# Designing a minibinder against a Pseudomonas antitoxin domain

Picture a histidine on one of the target's helices, at the rim of a patch of leucines and alanines. Its ring can both pack against a neighbor and form hydrogen bonds, and in the starting model it did both. It belonged to our target, an antitoxin Xre/MbcA/ParS-like toxin-binding domain-containing protein from Pseudomonas.

Here is the target sequence: MLIEFDLNHNDAQALLHHCTEHQPSSEDFRENARLREALETLAEAINDVMSPREESPKSSETIDPQLLDAAMAIFGDKKSAVDWLSKPLRTLGAKRPRDVSIEHALTLLARIEHGFGA

And here is the starting minibinder, 94 residues long: DVRVTLEFDEDDEDSIRLAAMILLAIADAIYENYRDSGTFDEKSARRFLEIAARHPILYRLFESRLRKRARESDSRFWARLLDLAREIARRWRS

The two are predicted to dock like this:
Amino acid sequence: MLIEFDLNHNDAQALLHHCTEHQPSSEDFRENARLREALETLAEAINDVMSPREESPKSSETIDPQLLDAAMAIFGDKKSAVDWLSKPLRTLGAKRPRDVSIEHALTLLARIEHGFGA
Amino acid sequence: DVRVTLEFDEDDEDSIRLAAMILLAIADAIYENYRDSGTFDEKSARRFLEIAARHPILYRLFESRLRKRARESDSRFWARLLDLAREIARRWRS
Repeated sequence: MLIEFDLNHNDAQALLHHCTEHQPSSEDFRENARLREALETLAEAINDVMSPREESPKSSETIDPQLLDAAMAIFGDKKSAVDWLSKPLRTLGAKRPRDVSIEHALTLLARIEHGFGA
Repeated sequence: DVRVTLEFDEDDEDSIRLAAMILLAIADAIYENYRDSGTFDEKSARRFLEIAARHPILYRLFESRLRKRARESDSRFWARLLDLAREIARRWRS
């Protein structure tokens, strides 16, 4: 069964904020646990759709294919590559490798490969 | 617009219960906006209630949670949302 919600951007942001901040506090602790699971599931689904896409929607991917291919070569699979490219790094001023210039991101990947060459 | 899609197993009671709780979480979000602004967003309420009403087992579980909210809350919001849900569900009965 598929359930689809069509939200404008403002409603989606408001719903995401609610899912992140709401703390179930009823007397029914089992109900609270189920509601917390629902909030987390909904927040994850919204984040997956609303992840910052600074590039044009004309691309089917928000990550430069060259950068993705380079990361896949180092991490061994697409999921690990995407996870690393999407993780804010302190060395990038809390920016994600996917959000900086491709040259900077490729340089960072090269350091990982060479720095751990054994 | 943002389109969020969630998949649930119709034959798994725990999956359907999660779907009902997700609808309740959305209702809670609409309630917070009502509480903060004094405005009942009927358009948003109708859209998500239509989704619940299309699935009879899901709707029954969701309505049960709305009745609990209406009994426990001092706010007219929950009683009003429950009335709207029942109106929409009547249109989906065949």

Every structure and binding effect I describe was predicted by computation, not measured.

That histidine was the target's H18. The binder's first helix lay against it and along the target helix bearing R34, A38 and L42, while the binder's first strand paired with the target's strand from M1 to L7. Each new design was made by editing the best design so far, and edited positions always refer to the binder.

## The helix face and the paired strands

We begin with M to P at position 21, where the methionine rested against the target's R34 and L35. Once this edit was made, the binder was predicted to bind far more loosely, and no reliable bound arrangement emerged. Proline lacks the backbone hydrogen a helix needs, so it probably distorted the binding helix. The edit was dropped.

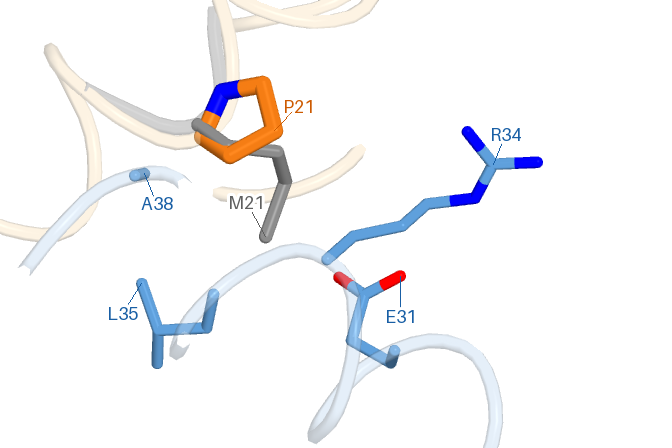
M to P at position 21, overlaid on the earlier pose, with the old side chain gray, the new one orange, and target E31, R34, L35 and A38 blue. These views use one predicted model apiece and draw its polar contacts as dashes; the text goes by what most predictions agree on, which may be fewer bonds.

The next design combined V to A at position 2 with A to Q at position 25. The valine paired its backbone with target L7 and touched A12, V49 and M50, while the alanine met L39 and hydrogen-bonded through its backbone to H18. Relative to the best design so far, predicted binding deteriorated, and neither edit stayed. Binder A2 lost target A12 and M50, while Q25 bonded to H18 and reached L35. Lost packing or crowding could each have been responsible.

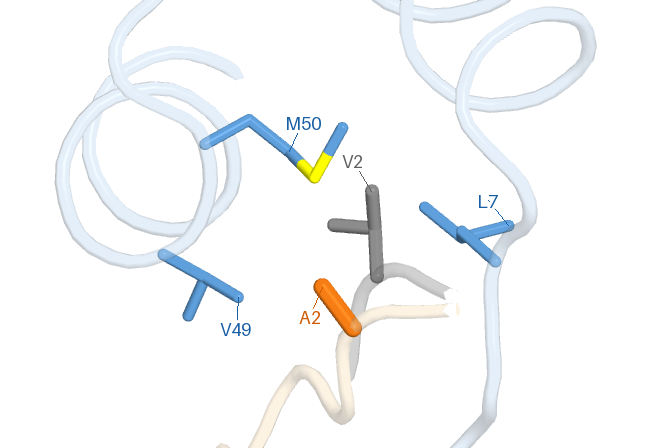
V to A at position 2, with the old binder overlaid on the new pose, near target L7, V49 and M50.

Then came A to V at position 25, beside target H18 and L39, with E to D at position 32, where the glutamate packed against H18 and hydrogen-bonded to it. The pair weakened predicted binding and was set aside. Binder V25 lost the backbone bond to H18, and the shorter D32 kept its bond but lost its packing. Both edits may have loosened the hold on the histidine.

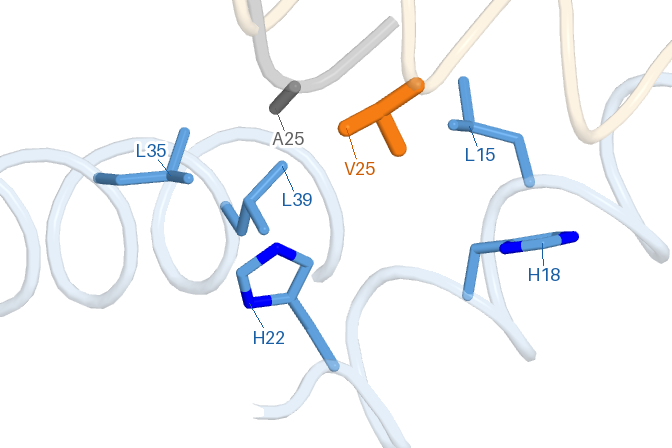
A to V at position 25, among target L15, H18, H22, L35 and L39.

On the strand, V to I at position 4 changed a residue that paired with target F5 and touched F5, A45 and I46. This binder was expected to bind about as avidly as the best design so far. Isoleucine kept the same partners, suggesting that the extra carbon fitted but added little. The valine stayed.

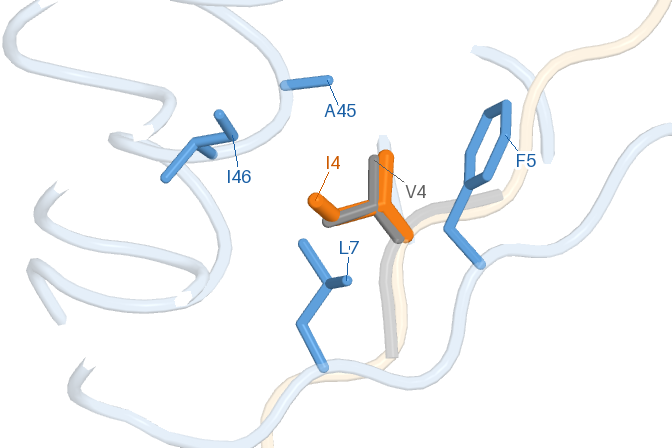
V to I at position 4, with the old binder overlaid on the new pose, near target F5, L7, A45 and I46.

Next door, T to R at position 5 replaced a threonine lying against target E4. Predicted affinity was similar to that of the best design so far, and the threonine was retained. Arginine formed a salt bridge with E4 and reached target L2. Water competes for such charges, which may be why the new pair brought no clear gain.

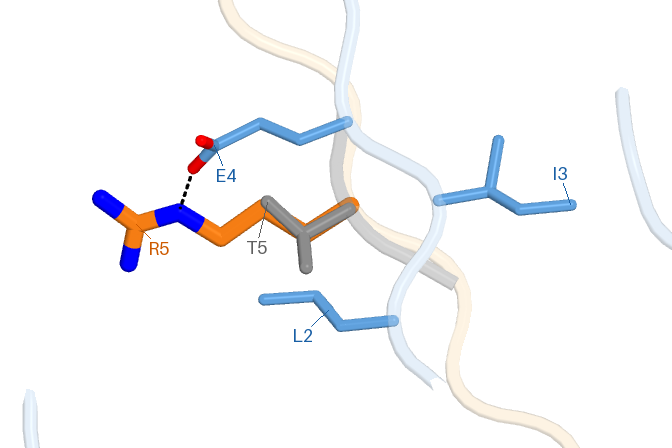
T to R at position 5, opposite target L2, I3 and E4.

Back on the helix, L to I at position 18 altered a residue nestled against target E37 and A38. With isoleucine in place, the binder was predicted to hold the target far more loosely, and it could not be placed with confidence. Isoleucine branches right next to the backbone, which may have suited neither the helix nor this close fit. Leucine remained.

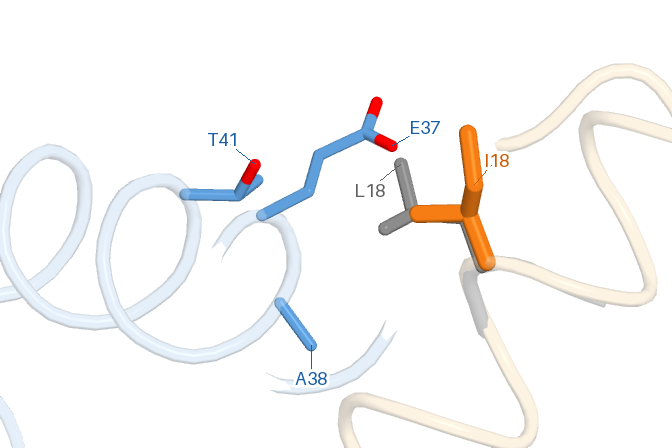
L to I at position 18, overlaid on the earlier pose, beside target E37, A38 and T41.

Another design joined V to A at position 2 with L to V at position 24. The old valine touched target A12, V49 and M50, whereas the leucine only grazed E31. Against the best design so far, computed binding deteriorated sharply, and both edits were discarded. There was no trustworthy complex to inspect. Less packing at the strand and a less stable helix were both plausible causes.

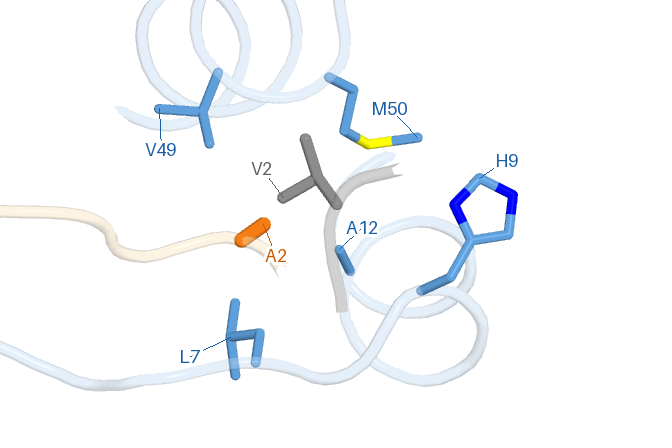
V to A at position 2, with target L7, H9, A12, V49 and M50.

Now consider V to Y at position 2 with L to M at position 6. The valine sat on that same patch, and the leucine paired with target I3 and touched A45. These edits improved predicted binding, and both entered the best design so far. Binder Y2 kept the valine's contacts and added packing and a hydrogen bond with target H9. The flexible M6 reached target F5 and L42 as well as A45. Fuller packing over intact strand pairing probably helped, though neither edit could be credited alone.

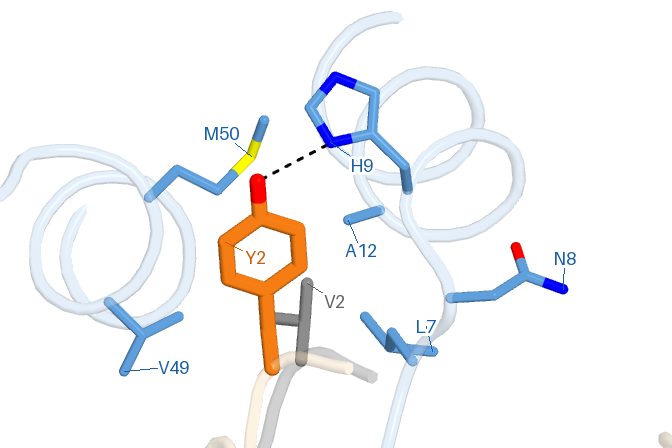
V to Y at position 2, with target L7, N8, H9, A12, V49 and M50.

## Along the target helix from E31 to L42

I to Q at position 22 changed a residue seated against target A38, T41 and L42. The resulting binder was expected to bind far less avidly than the best design so far. Glutamine hydrogen-bonded to T41 but gave up packing against T41 and L42. A polar bond was apparently a poor trade for hydrophobic contact here, and isoleucine stayed.

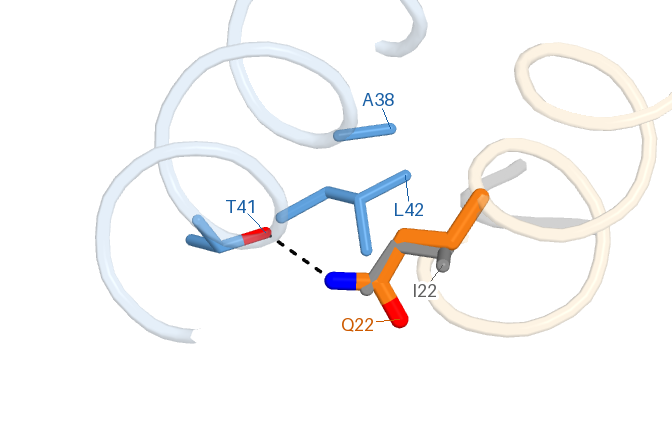
I to Q at position 22, facing target A38, T41 and L42.

The following design paired F to V at position 8 with R to A at position 17. The phenylalanine bonded to the backbone of target M1 and lay against M1 and I3. The arginine touched target R34, despite their shared positive charge. Predicted affinity was lower than for the best design so far, so neither edit was kept. Binder V8 retained its partners, while A17 hardly reached R34. Smaller side chains may have buried less surface, outweighing any relief from repulsion.

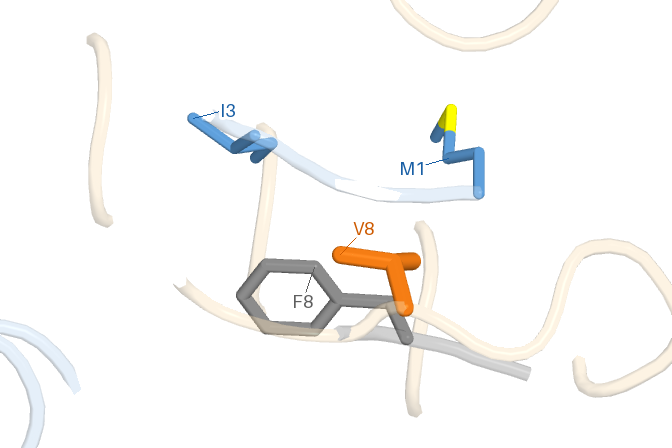
F to V at position 8, beside target M1 and I3.

D to Q at position 1 came together with I to F at position 22. The aspartate only brushed target L7 and N8, and the isoleucine occupied the A38, T41 and L42 patch. Once both were replaced, the modelled binder held on far more loosely, and the pair was rejected. Binder Q1 bonded to the backbone of target N8, but F22 lost L42, and some strand packing disappeared. The ring may have fitted poorly, although its effect was not isolated.

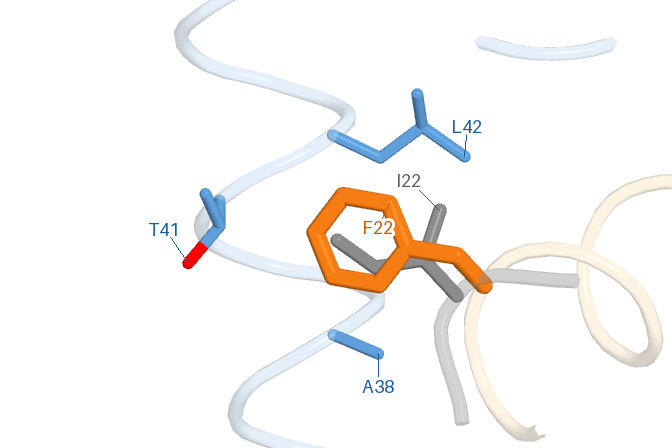
I to F at position 22, facing target A38, T41 and L42.

Next was M to Y at position 21, where the methionine by now touched target E31, R34 and L35. Relative to the best design so far, predicted binding improved, and the edit was carried forward. Tyrosine preserved that packing and added a hydrogen bond to E31. Its ring and hydroxyl seemed well matched to a spot with hydrophobic surface beside an acidic group.

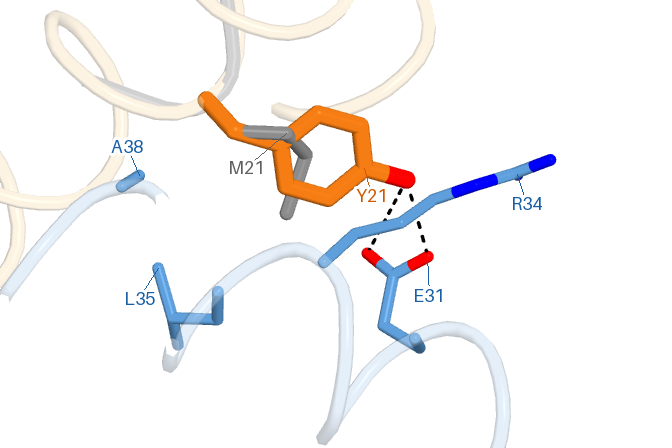
M to Y at position 21, among target E31, R34, L35 and A38.

## Around H18 and the neighboring hydrophobic surface

A to G at position 29 removed a methyl group that rested on target H18. The edit weakened predicted binding and was dropped. Glycine scarcely met the histidine, and no other contacts changed. The lost packing, glycine's tendency to loosen a helix, or both could explain this.

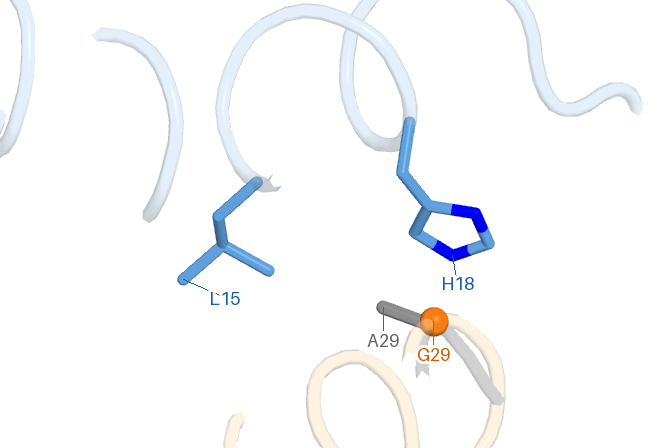
A to G at position 29, near target L15 and H18.

R to D at position 17 was then combined with I to T at position 22. The arginine lay beside target R34, and the isoleucine against A38, T41 and L42. This binder was expected to bind less avidly than the best design so far, which stayed unchanged. Binder D17 made a salt bridge with R34, but T22 lost L42. Every replacement at position 22 had lost that contact, making it a reasonable suspect. The value of the charge reversal alone remained unknown.

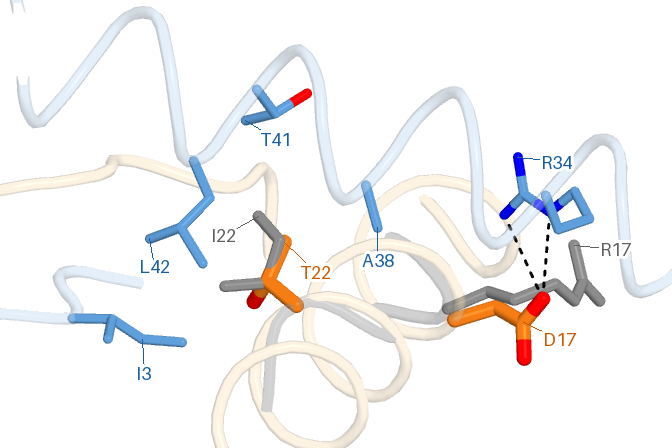
I to T at position 22 and R to D at position 17, with target I3, R34, A38, T41 and L42.

Another design brought A to E at position 19 and E to D at position 32. The alanine made only glancing contact with target M1 and I3. The glutamate leaned on target H18 and hydrogen-bonded to both H18 and H22. Computed affinity was lower than for the best design so far, and neither edit survived. Binder E19 packed against M1 and I3, while D32 kept only the bond to H18. A charge beside hydrophobic side chains could have been costly, as could the shorter reach toward the histidines.

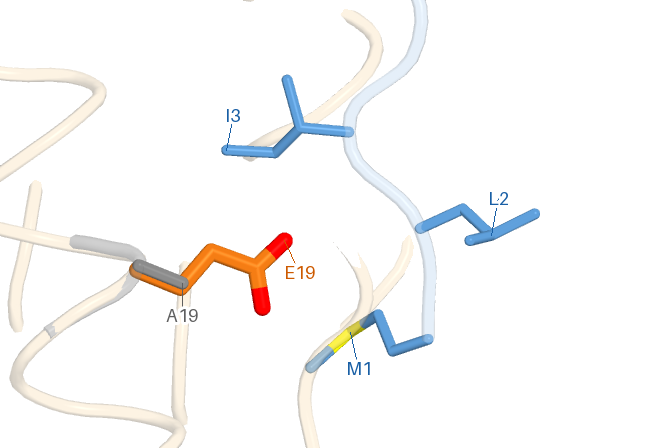
A to E at position 19, beside target M1, L2 and I3.

A to L at position 25 enlarged the residue that touched target L39 and bonded through its backbone to H18. With leucine there, the binder was predicted to bind far more loosely, and no dependable complex was found. Glutamine and valine had also appeared here in poorer designs, albeit with other edits, so the helices probably met too closely for a larger side chain. Alanine stayed.

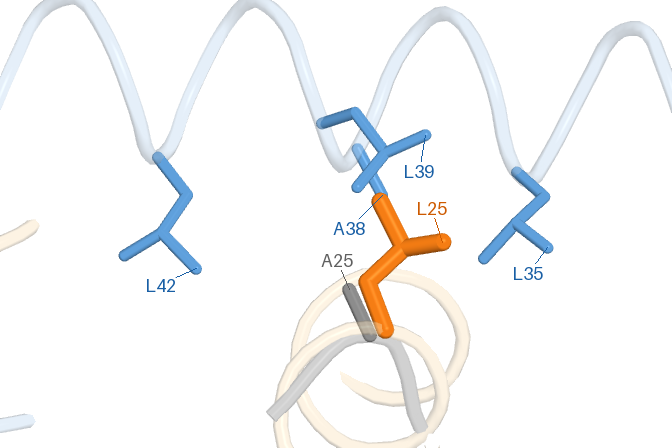
A to L at position 25, overlaid on the earlier pose, near target L35, A38, L39 and L42.

## The strand edge beside L7 and N8

D to S at position 1 changed a residue that, in the best design so far, lay against target L7 and N8. Relative to that design, predicted binding improved, and serine was kept. It only skimmed target D6, L7 and N8, while elsewhere binder L18 gained contact with target T41. These contacts did not clearly explain the gain, though removing a negative charge near target D6 may have helped.

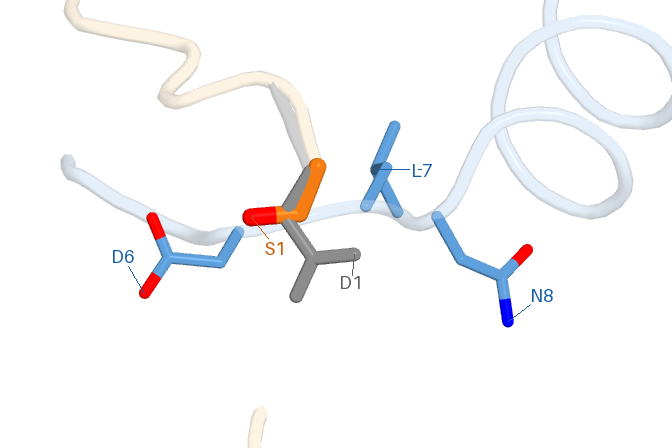
D to S at position 1, near target D6, L7 and N8.

## The interface as a whole

That design was the best overall. It carried D to S at position 1, V to Y at position 2, L to M at position 6 and M to Y at position 21. It was predicted to bind far better than the starting design, with a confidently modelled interface.

Here is its sequence: SYRVTMEFDEDDEDSIRLAAYILLAIADAIYENYRDSGTFDEKSARRFLEIAARHPILYRLFESRLRKRARESDSRFWARLLDLAREIARRWRS

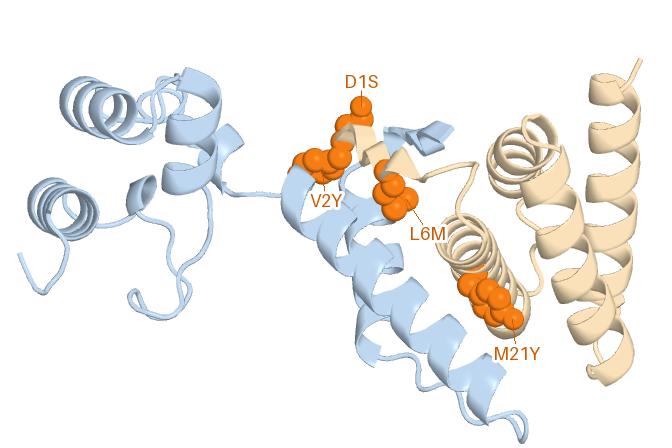
The whole final complex, with the target pale blue, the binder pale orange, and side chains that differ from the start as orange spheres.

So what did this target want from a binder? The predictions favored a strand whose positions 2, 4, 6 and 8 paired with the target's backbone and laid hydrophobic side chains against its surface. Tyrosine at 2, reaching target H9, did well together with methionine at 6. Position 4 accepted valine or isoleucine, and the best design retained phenylalanine at 8. Just ahead of the strand, serine was preferred to aspartate.

On the binder's helix, the predictions favored leucine at 18, tyrosine at 21 to reach target E31, and isoleucine at 22 to pack against target L42. Around target H18, they favored alanines at 25 and 29 and, less certainly, the full reach of glutamate at 32.

They argued against proline at 21, glycine at 29, branching near the backbone at 18, bulk at 25, and polar or probably aromatic side chains at 22. An added salt bridge was no guarantee of progress. The favored designs kept the strands paired and the helices closely fitted, adding hydrogen bonds where the existing packing could be preserved.